Side chains at the interface with a HicB-like antitoxin

A phenylalanine sits on one of the target's helices, a turn away from a glycine, so that a large aromatic ring lies beside a residue with no side chain. Nearby run a strand and several acidic residues. This is our site on the HicB-like antitoxin of toxin-antitoxin system domain-containing protein from Enterococcus.

The target sequence: MKNSYPAIFTQEDDGFSVVFPDFAGATEGDNLEDAISSAKEFLDGLLAFYIDEDLEIPEPTAIKDLQENTDNKFVSLIQGDPAPYVQKKTVRKNVTIPEWLAIRGEKDKANFSQILSNALFKKYG

The starting design, a helical minibinder of 67 residues: SYLAEASKHMTIPELKRDIEQSKINLMVLDAFYASGKISEKRYKLNRRNTQKVLQILQDALAKKLAQ

Every structure and every effect on binding here comes from computation, not from experiment. Each mutant is made from, and compared with, the best design so far, called the incumbent. Replacements are always in the binder.

Problem: Tell me whether Y2R with I24M leaves predicted binding better or worse than in the starting design.

Solution: Worse. Binder Y2, in the first helix, rests against target I8, E68 and K73, while binder I24, in the second, meets target F49 and Y50. The mutant cannot be placed reliably, and we cannot divide the blame between its replacements.

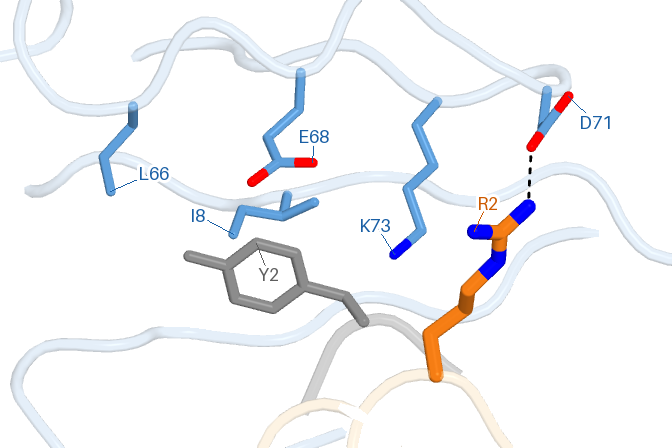
Y2R near target I8, E68 and K73, with the old side chain gray, the new one orange and target residues blue. These views use one predicted model apiece and draw its polar contacts as dashes; a bond that most other predictions lack is treated as absent in the text.

Problem: In the model, does N49Y tighten or loosen the complex?

Solution: It loosens it. From the third helix, binder N49 lies along target A26, T27 and E28 and hydrogen-bonds to the last. No dependable arrangement emerges with tyrosine; perhaps a compact amide fits this strand better.

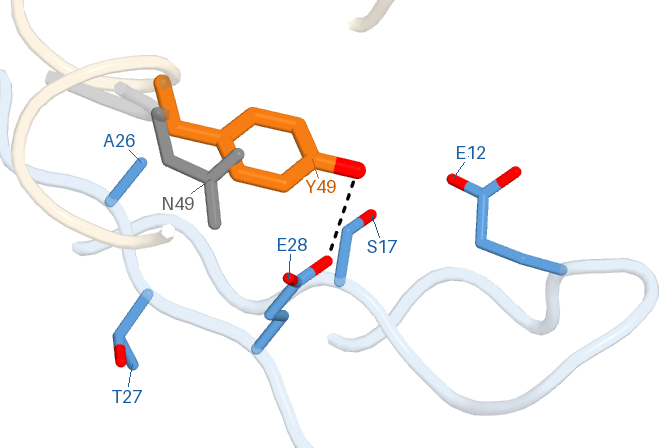
N49Y beside target A26, T27 and E28.

Problem: Is N46K predicted to be a stronger binder?

Solution: No, weaker. Binder N46, also in the third helix, hydrogen-bonds to target T27 and touches target F42. A long, charged lysine may be hard to accommodate there, though its position is uncertain.

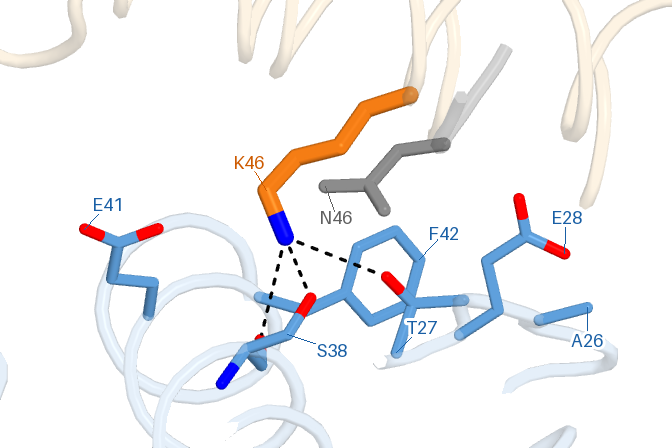
N46K among target T27, S38, E41 and F42.

Problem: Should we expect better or worse binding from S22I?

Solution: Worse. Binder S22, in the second helix, hydrogen-bonds to the backbone of target A24. Isoleucine removes the hydroxyl and adds bulk. Crowding is plausible, but we have no trustworthy structure to show it.

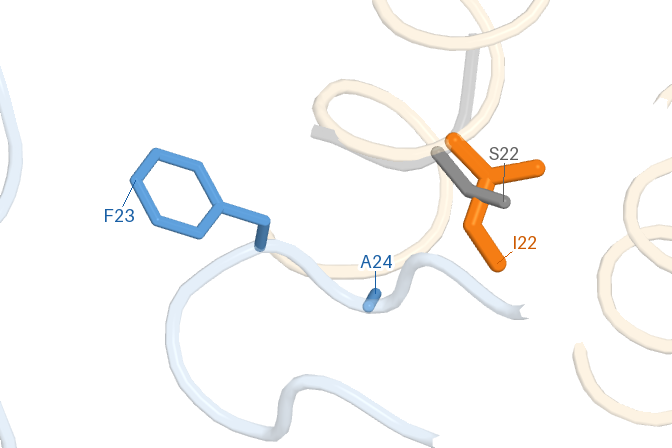
S22I next to target F23 and A24.

Problem: Does Y2Q tighten or loosen the modelled complex?

Solution: It loosens it. Glutamine gives up the ring that covers target I8, and the binder's placement becomes doubtful. I infer that this position benefits from a broad packing surface.

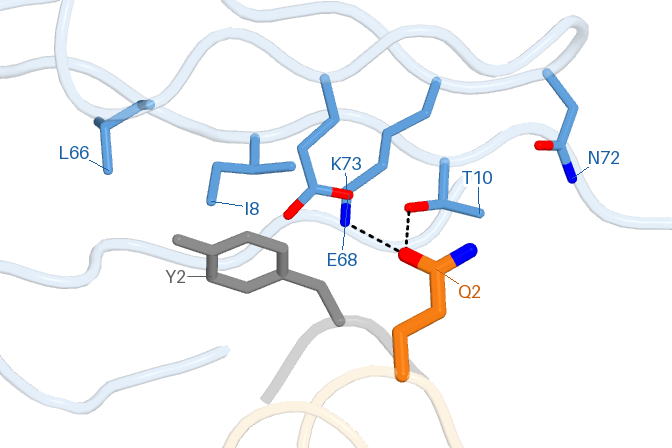
Y2Q near target I8, L66, E68 and K73.

Problem: Do D18V and R42S together make a stronger predicted binder?

Solution: No, a weaker one. Binder D18, in the second helix, touches target A24. Binder R42, in the third, forms salt bridges with target D34 and E41 and a hydrogen bond with target S38. Serine cannot supply those bridges, but with paired replacements and an unresolved arrangement, the cause stays open.

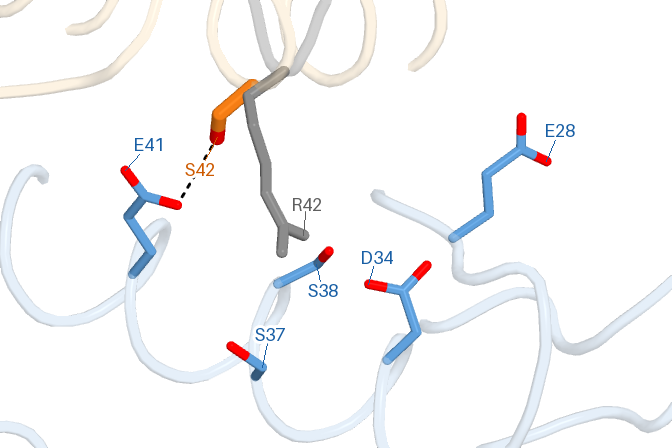
R42S facing target D34, S38 and E41.

Problem: Tell me whether Q21F with N25D improves or worsens computed binding.

Solution: It worsens it. Both sit in the second helix. Binder Q21 touches target F23 and hydrogen-bonds to target Y50; binder N25 bonds to the backbone of target F23 and A24. Neither new side chain normally donates a hydrogen bond, which may matter, although their contacts cannot be read with confidence.

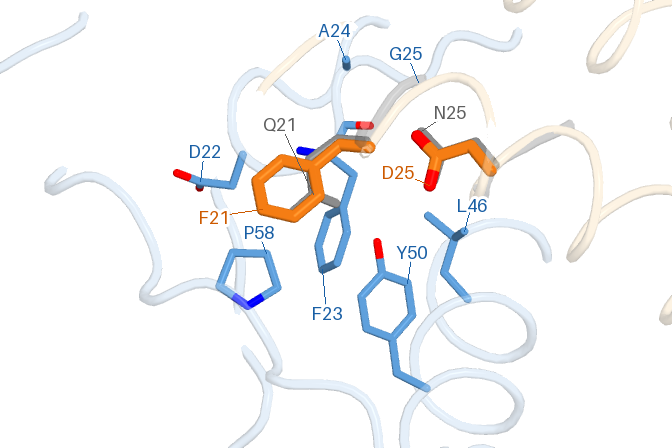
Q21F and N25D among target F23, A24, L46 and Y50.

Problem: In the model, does S22V with N25D tighten or loosen the complex?

Solution: It loosens it, leaving no reliable fit. Binder S22 and N25 both hold the target's backbone. Valine has no hydroxyl, and aspartate would be a poor partner for carbonyl oxygens, so either could be responsible.

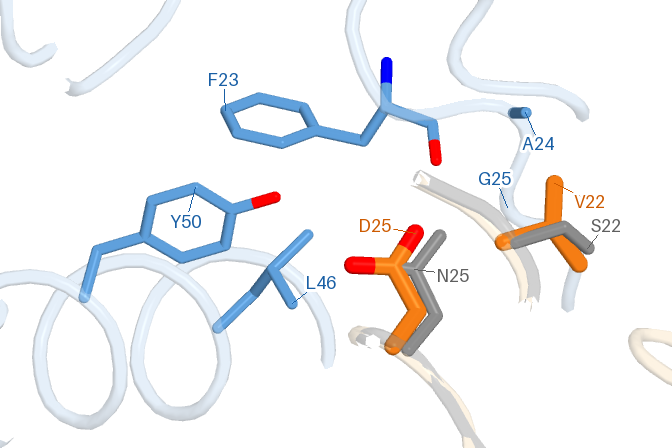
S22V and N25D, laid onto the earlier design's pose, near target F23, A24 and G25.

Problem: Is N49F expected to bind more strongly?

Solution: No, more weakly. Phenylalanine cannot keep the hydrogen bond to target E28, and where it settles is unclear. Since tyrosine also loses here, ring size may matter as well as polarity.

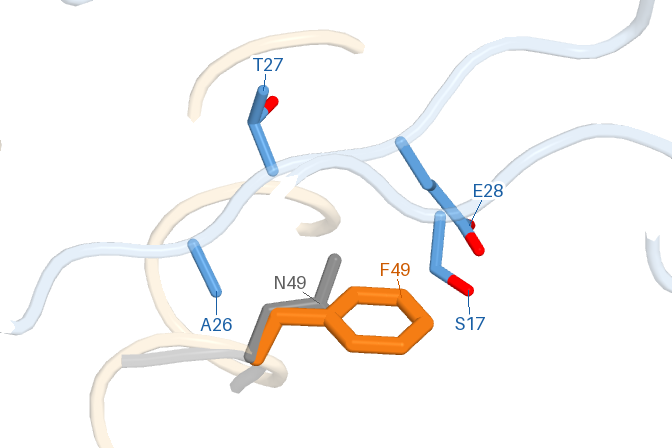
N49F beside target A26, T27 and E28.

Problem: Does Q21R leave predicted binding better or worse than in the incumbent, still our starting design?

Solution: Far better, and this mutant becomes the incumbent. Arginine trades the hydrogen bond to target Y50 for one to the backbone of target D22, stays against target F23 and reaches target P58. Elsewhere, binder M27 meets target F49 and binder V28 meets target G45, while binder S22 loses its hydrogen bond. Arginine's longer reach may help seat the second helix.

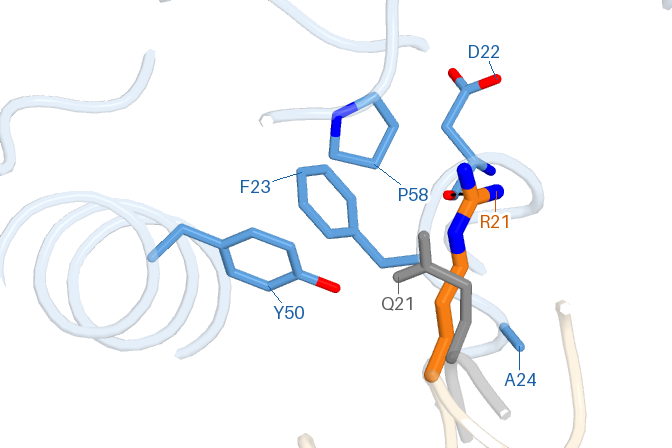
Q21R among target D22, F23, Y50 and P58.

Problem: Does N46A tighten or loosen the computed complex?

Solution: It loosens it. Alanine touches target F42 but forfeits the hydrogen bond to target T27. Binder S22 regains its bond to target A24 as binder N25 loses its own, and binder M27 leaves target F49. In this background, the exchange apparently does not pay.

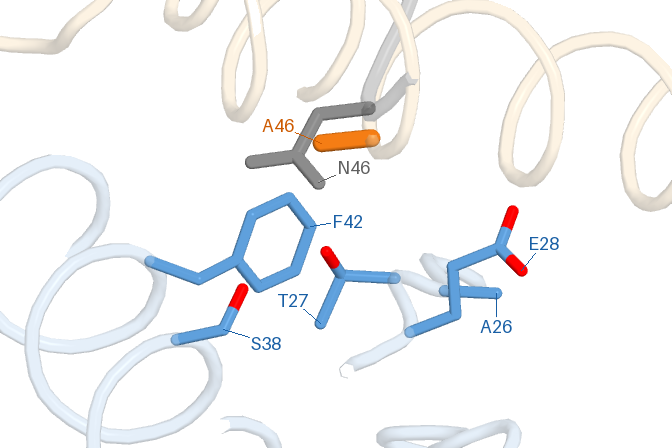
N46A near target T27 and F42.

Problem: Is L3F a stronger binder in the model?

Solution: No, it binds about as well, so the incumbent stays. Binder L3, in the first helix, has no consistent partner, whereas phenylalanine lies against target V19, P21 and A24. Losses elsewhere, including the salt bridge from binder R48 to target E28, may offset that nonpolar contact.

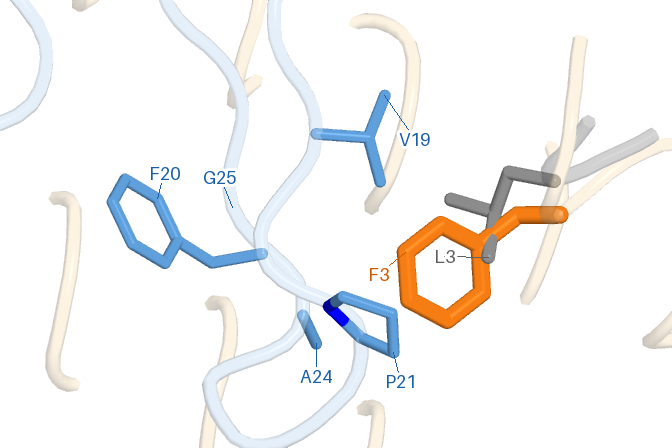
L3F beside target V19, P21 and A24.

Problem: Tell me whether L3F and N46A together make predicted binding better or worse.

Solution: Better, and both join Q21R in the incumbent. Binder F3 covers target V19, P21 and A24, while binder A46, lacking asparagine's hydrogen bond, nestles against target T27 and F42. Alone, one replacement is neutral and the other harmful, so the gain belongs to the combination. The contacts resemble those of the single mutants and do not explain it.

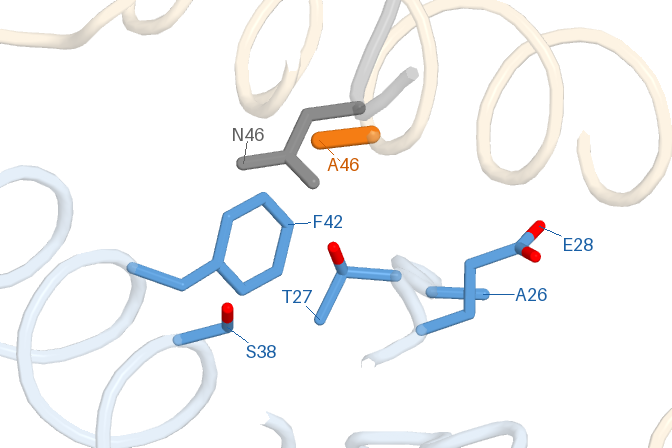
N46A with target A26, T27 and F42.

Problem: In the model, does R21W with S22F tighten or loosen the complex?

Solution: It loosens it greatly. Binder R21 and S22 hydrogen-bond to the backbone of target D22 and A24, respectively. With large rings at both positions, no convincing placement remains, and this pair alone cannot tell us which is at fault.

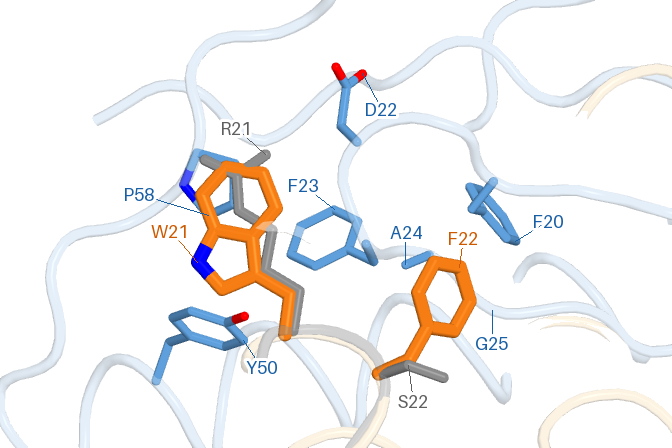
R21W and S22F, laid onto the earlier design's pose, near target D22, F23, A24 and P58.

Problem: Is S22F alone predicted to bind more strongly?

Solution: No, far more weakly, again without a dependable structure. Replacing the serine that sits against target A24 is enough for a large loss. Isoleucine also loses here, suggesting a preference for a small hydrogen-bonding side chain.

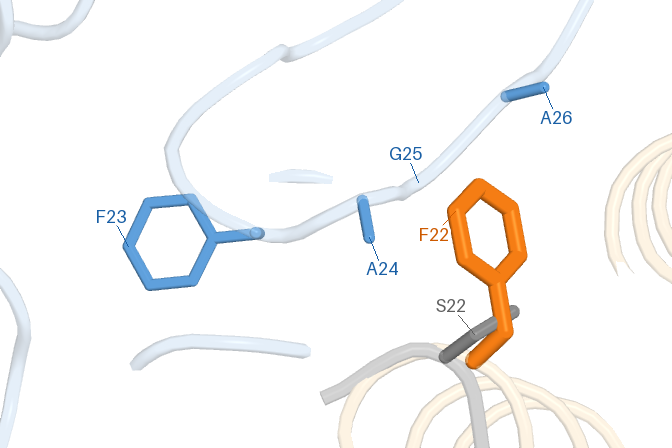
S22F next to target F23, A24 and G25.

Problem: Should L29Y with R42K give better or worse computed binding?

Solution: Far worse. In the second helix, binder Y29 touches target F42 as leucine does. Lysine keeps the salt bridge to target D34 but loses that to target E41. Binder A46 also parts from target F42, and binder F32 from target Y85. Tyrosine may displace its neighbours, but its effect is not isolated.

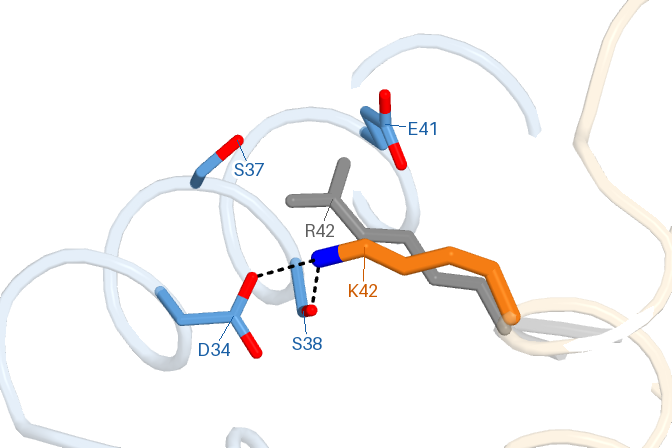
R42K facing target D34, S37, S38 and E41.

Problem: Does V28Y tighten or loosen the modelled complex?

Solution: It tightens it, and V28Y is carried forward. In the second helix, binder V28 contacts target G45, L46 and F49. Tyrosine keeps these, reaches target F42, our opening phenylalanine, and hydrogen-bonds to its backbone. The glycine probably leaves room for the ring. Binder I24 also gains target L55, and binder M27 returns to target F49.

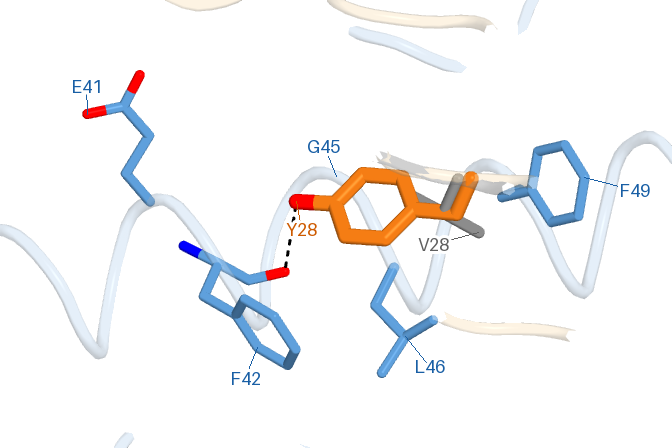
V28Y against target F42, G45, L46 and F49.

Problem: Is the mutant with R21D and R42K a stronger predicted binder?

Solution: No, it is about equal, and the incumbent stays. Aspartate only grazes the target, losing arginine's hold on target D22 and P58, while lysine bridges to target D34 but not E41. The contacts do not explain the tie, which warns us against calling either arginine indispensable.

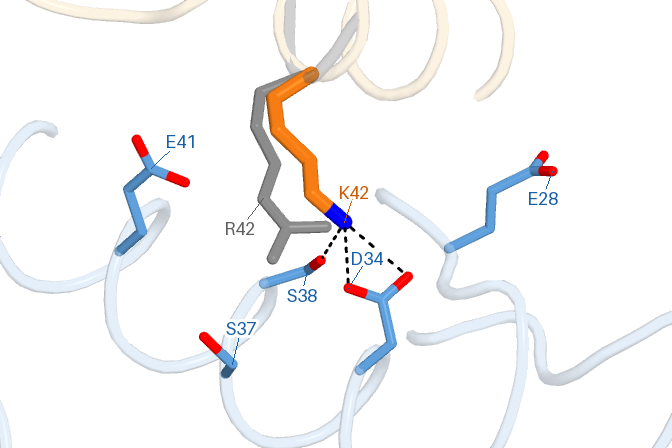
R42K near target D34, S38 and E41.

Problem: Tell me whether D18P with N49Y leaves predicted binding better or worse.

Solution: Worse. Proline scarcely reaches target A24, which aspartate contacts, and may disturb the second helix. Tyrosine retains a hydrogen bond to target E28 but loses contact with target T27. Either replacement could contribute.

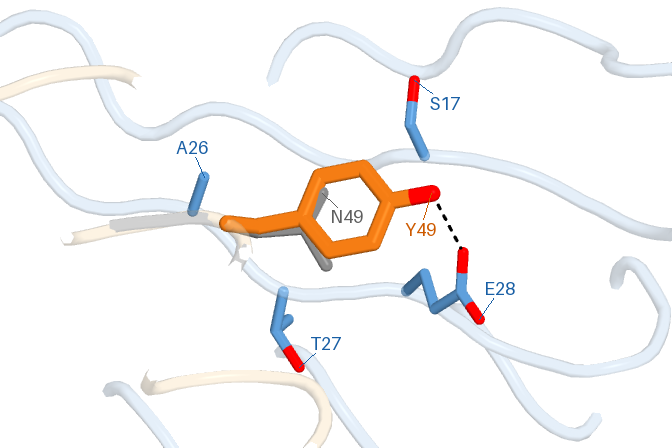
N49Y alongside target A26, T27 and E28.

The best design overall carries L3F, Q21R, V28Y and N46A, and is predicted to bind far better than the start, with a confidently modelled interface.

Its sequence: SYFAEASKHMTIPELKRDIERSKINLMYLDAFYASGKISEKRYKLARRNTQKVLQILQDALAKKLAQ

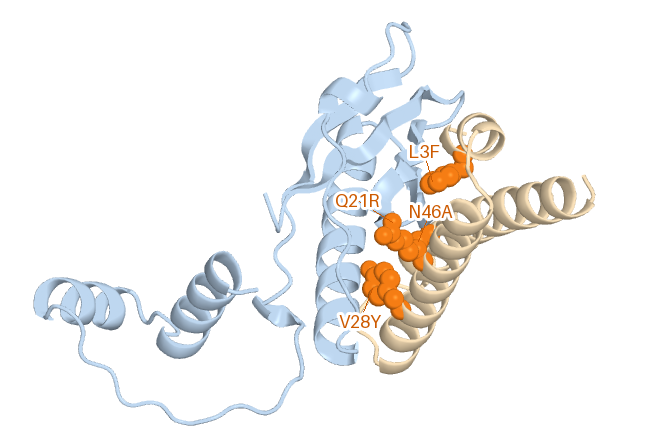
The final complex, with the target pale blue, the binder pale orange and side chains that differ from the start as orange spheres.

What, then, does this target want? The predictions favor nonpolar cover over target F42, G45, L46 and F49, supplied by binder I24, M27, L29 and F32, with a tyrosine at binder position 28 that also bonds to the backbone. They favor compact polar residues, binder S22, N25, N49 and T50, along the target stretch from F23 to E28. Binder K41, R42 and R48 supply positive charge for the target's acidic residues.

In the first helix, the predictions favor aromatic binder Y2 and F3 near target V19 and P21, with F3 paying off alongside a small alanine at binder position 46. Arginine is favored over glutamine at binder position 21, although aspartate ties with it in a later background when paired with R42K. The models argue against bulk at binder position 22, rings at 49, lysine at 46 and loss of the ring at 2. N25D, L29Y and D18P deserve caution too, though they are seen only in losing pairs.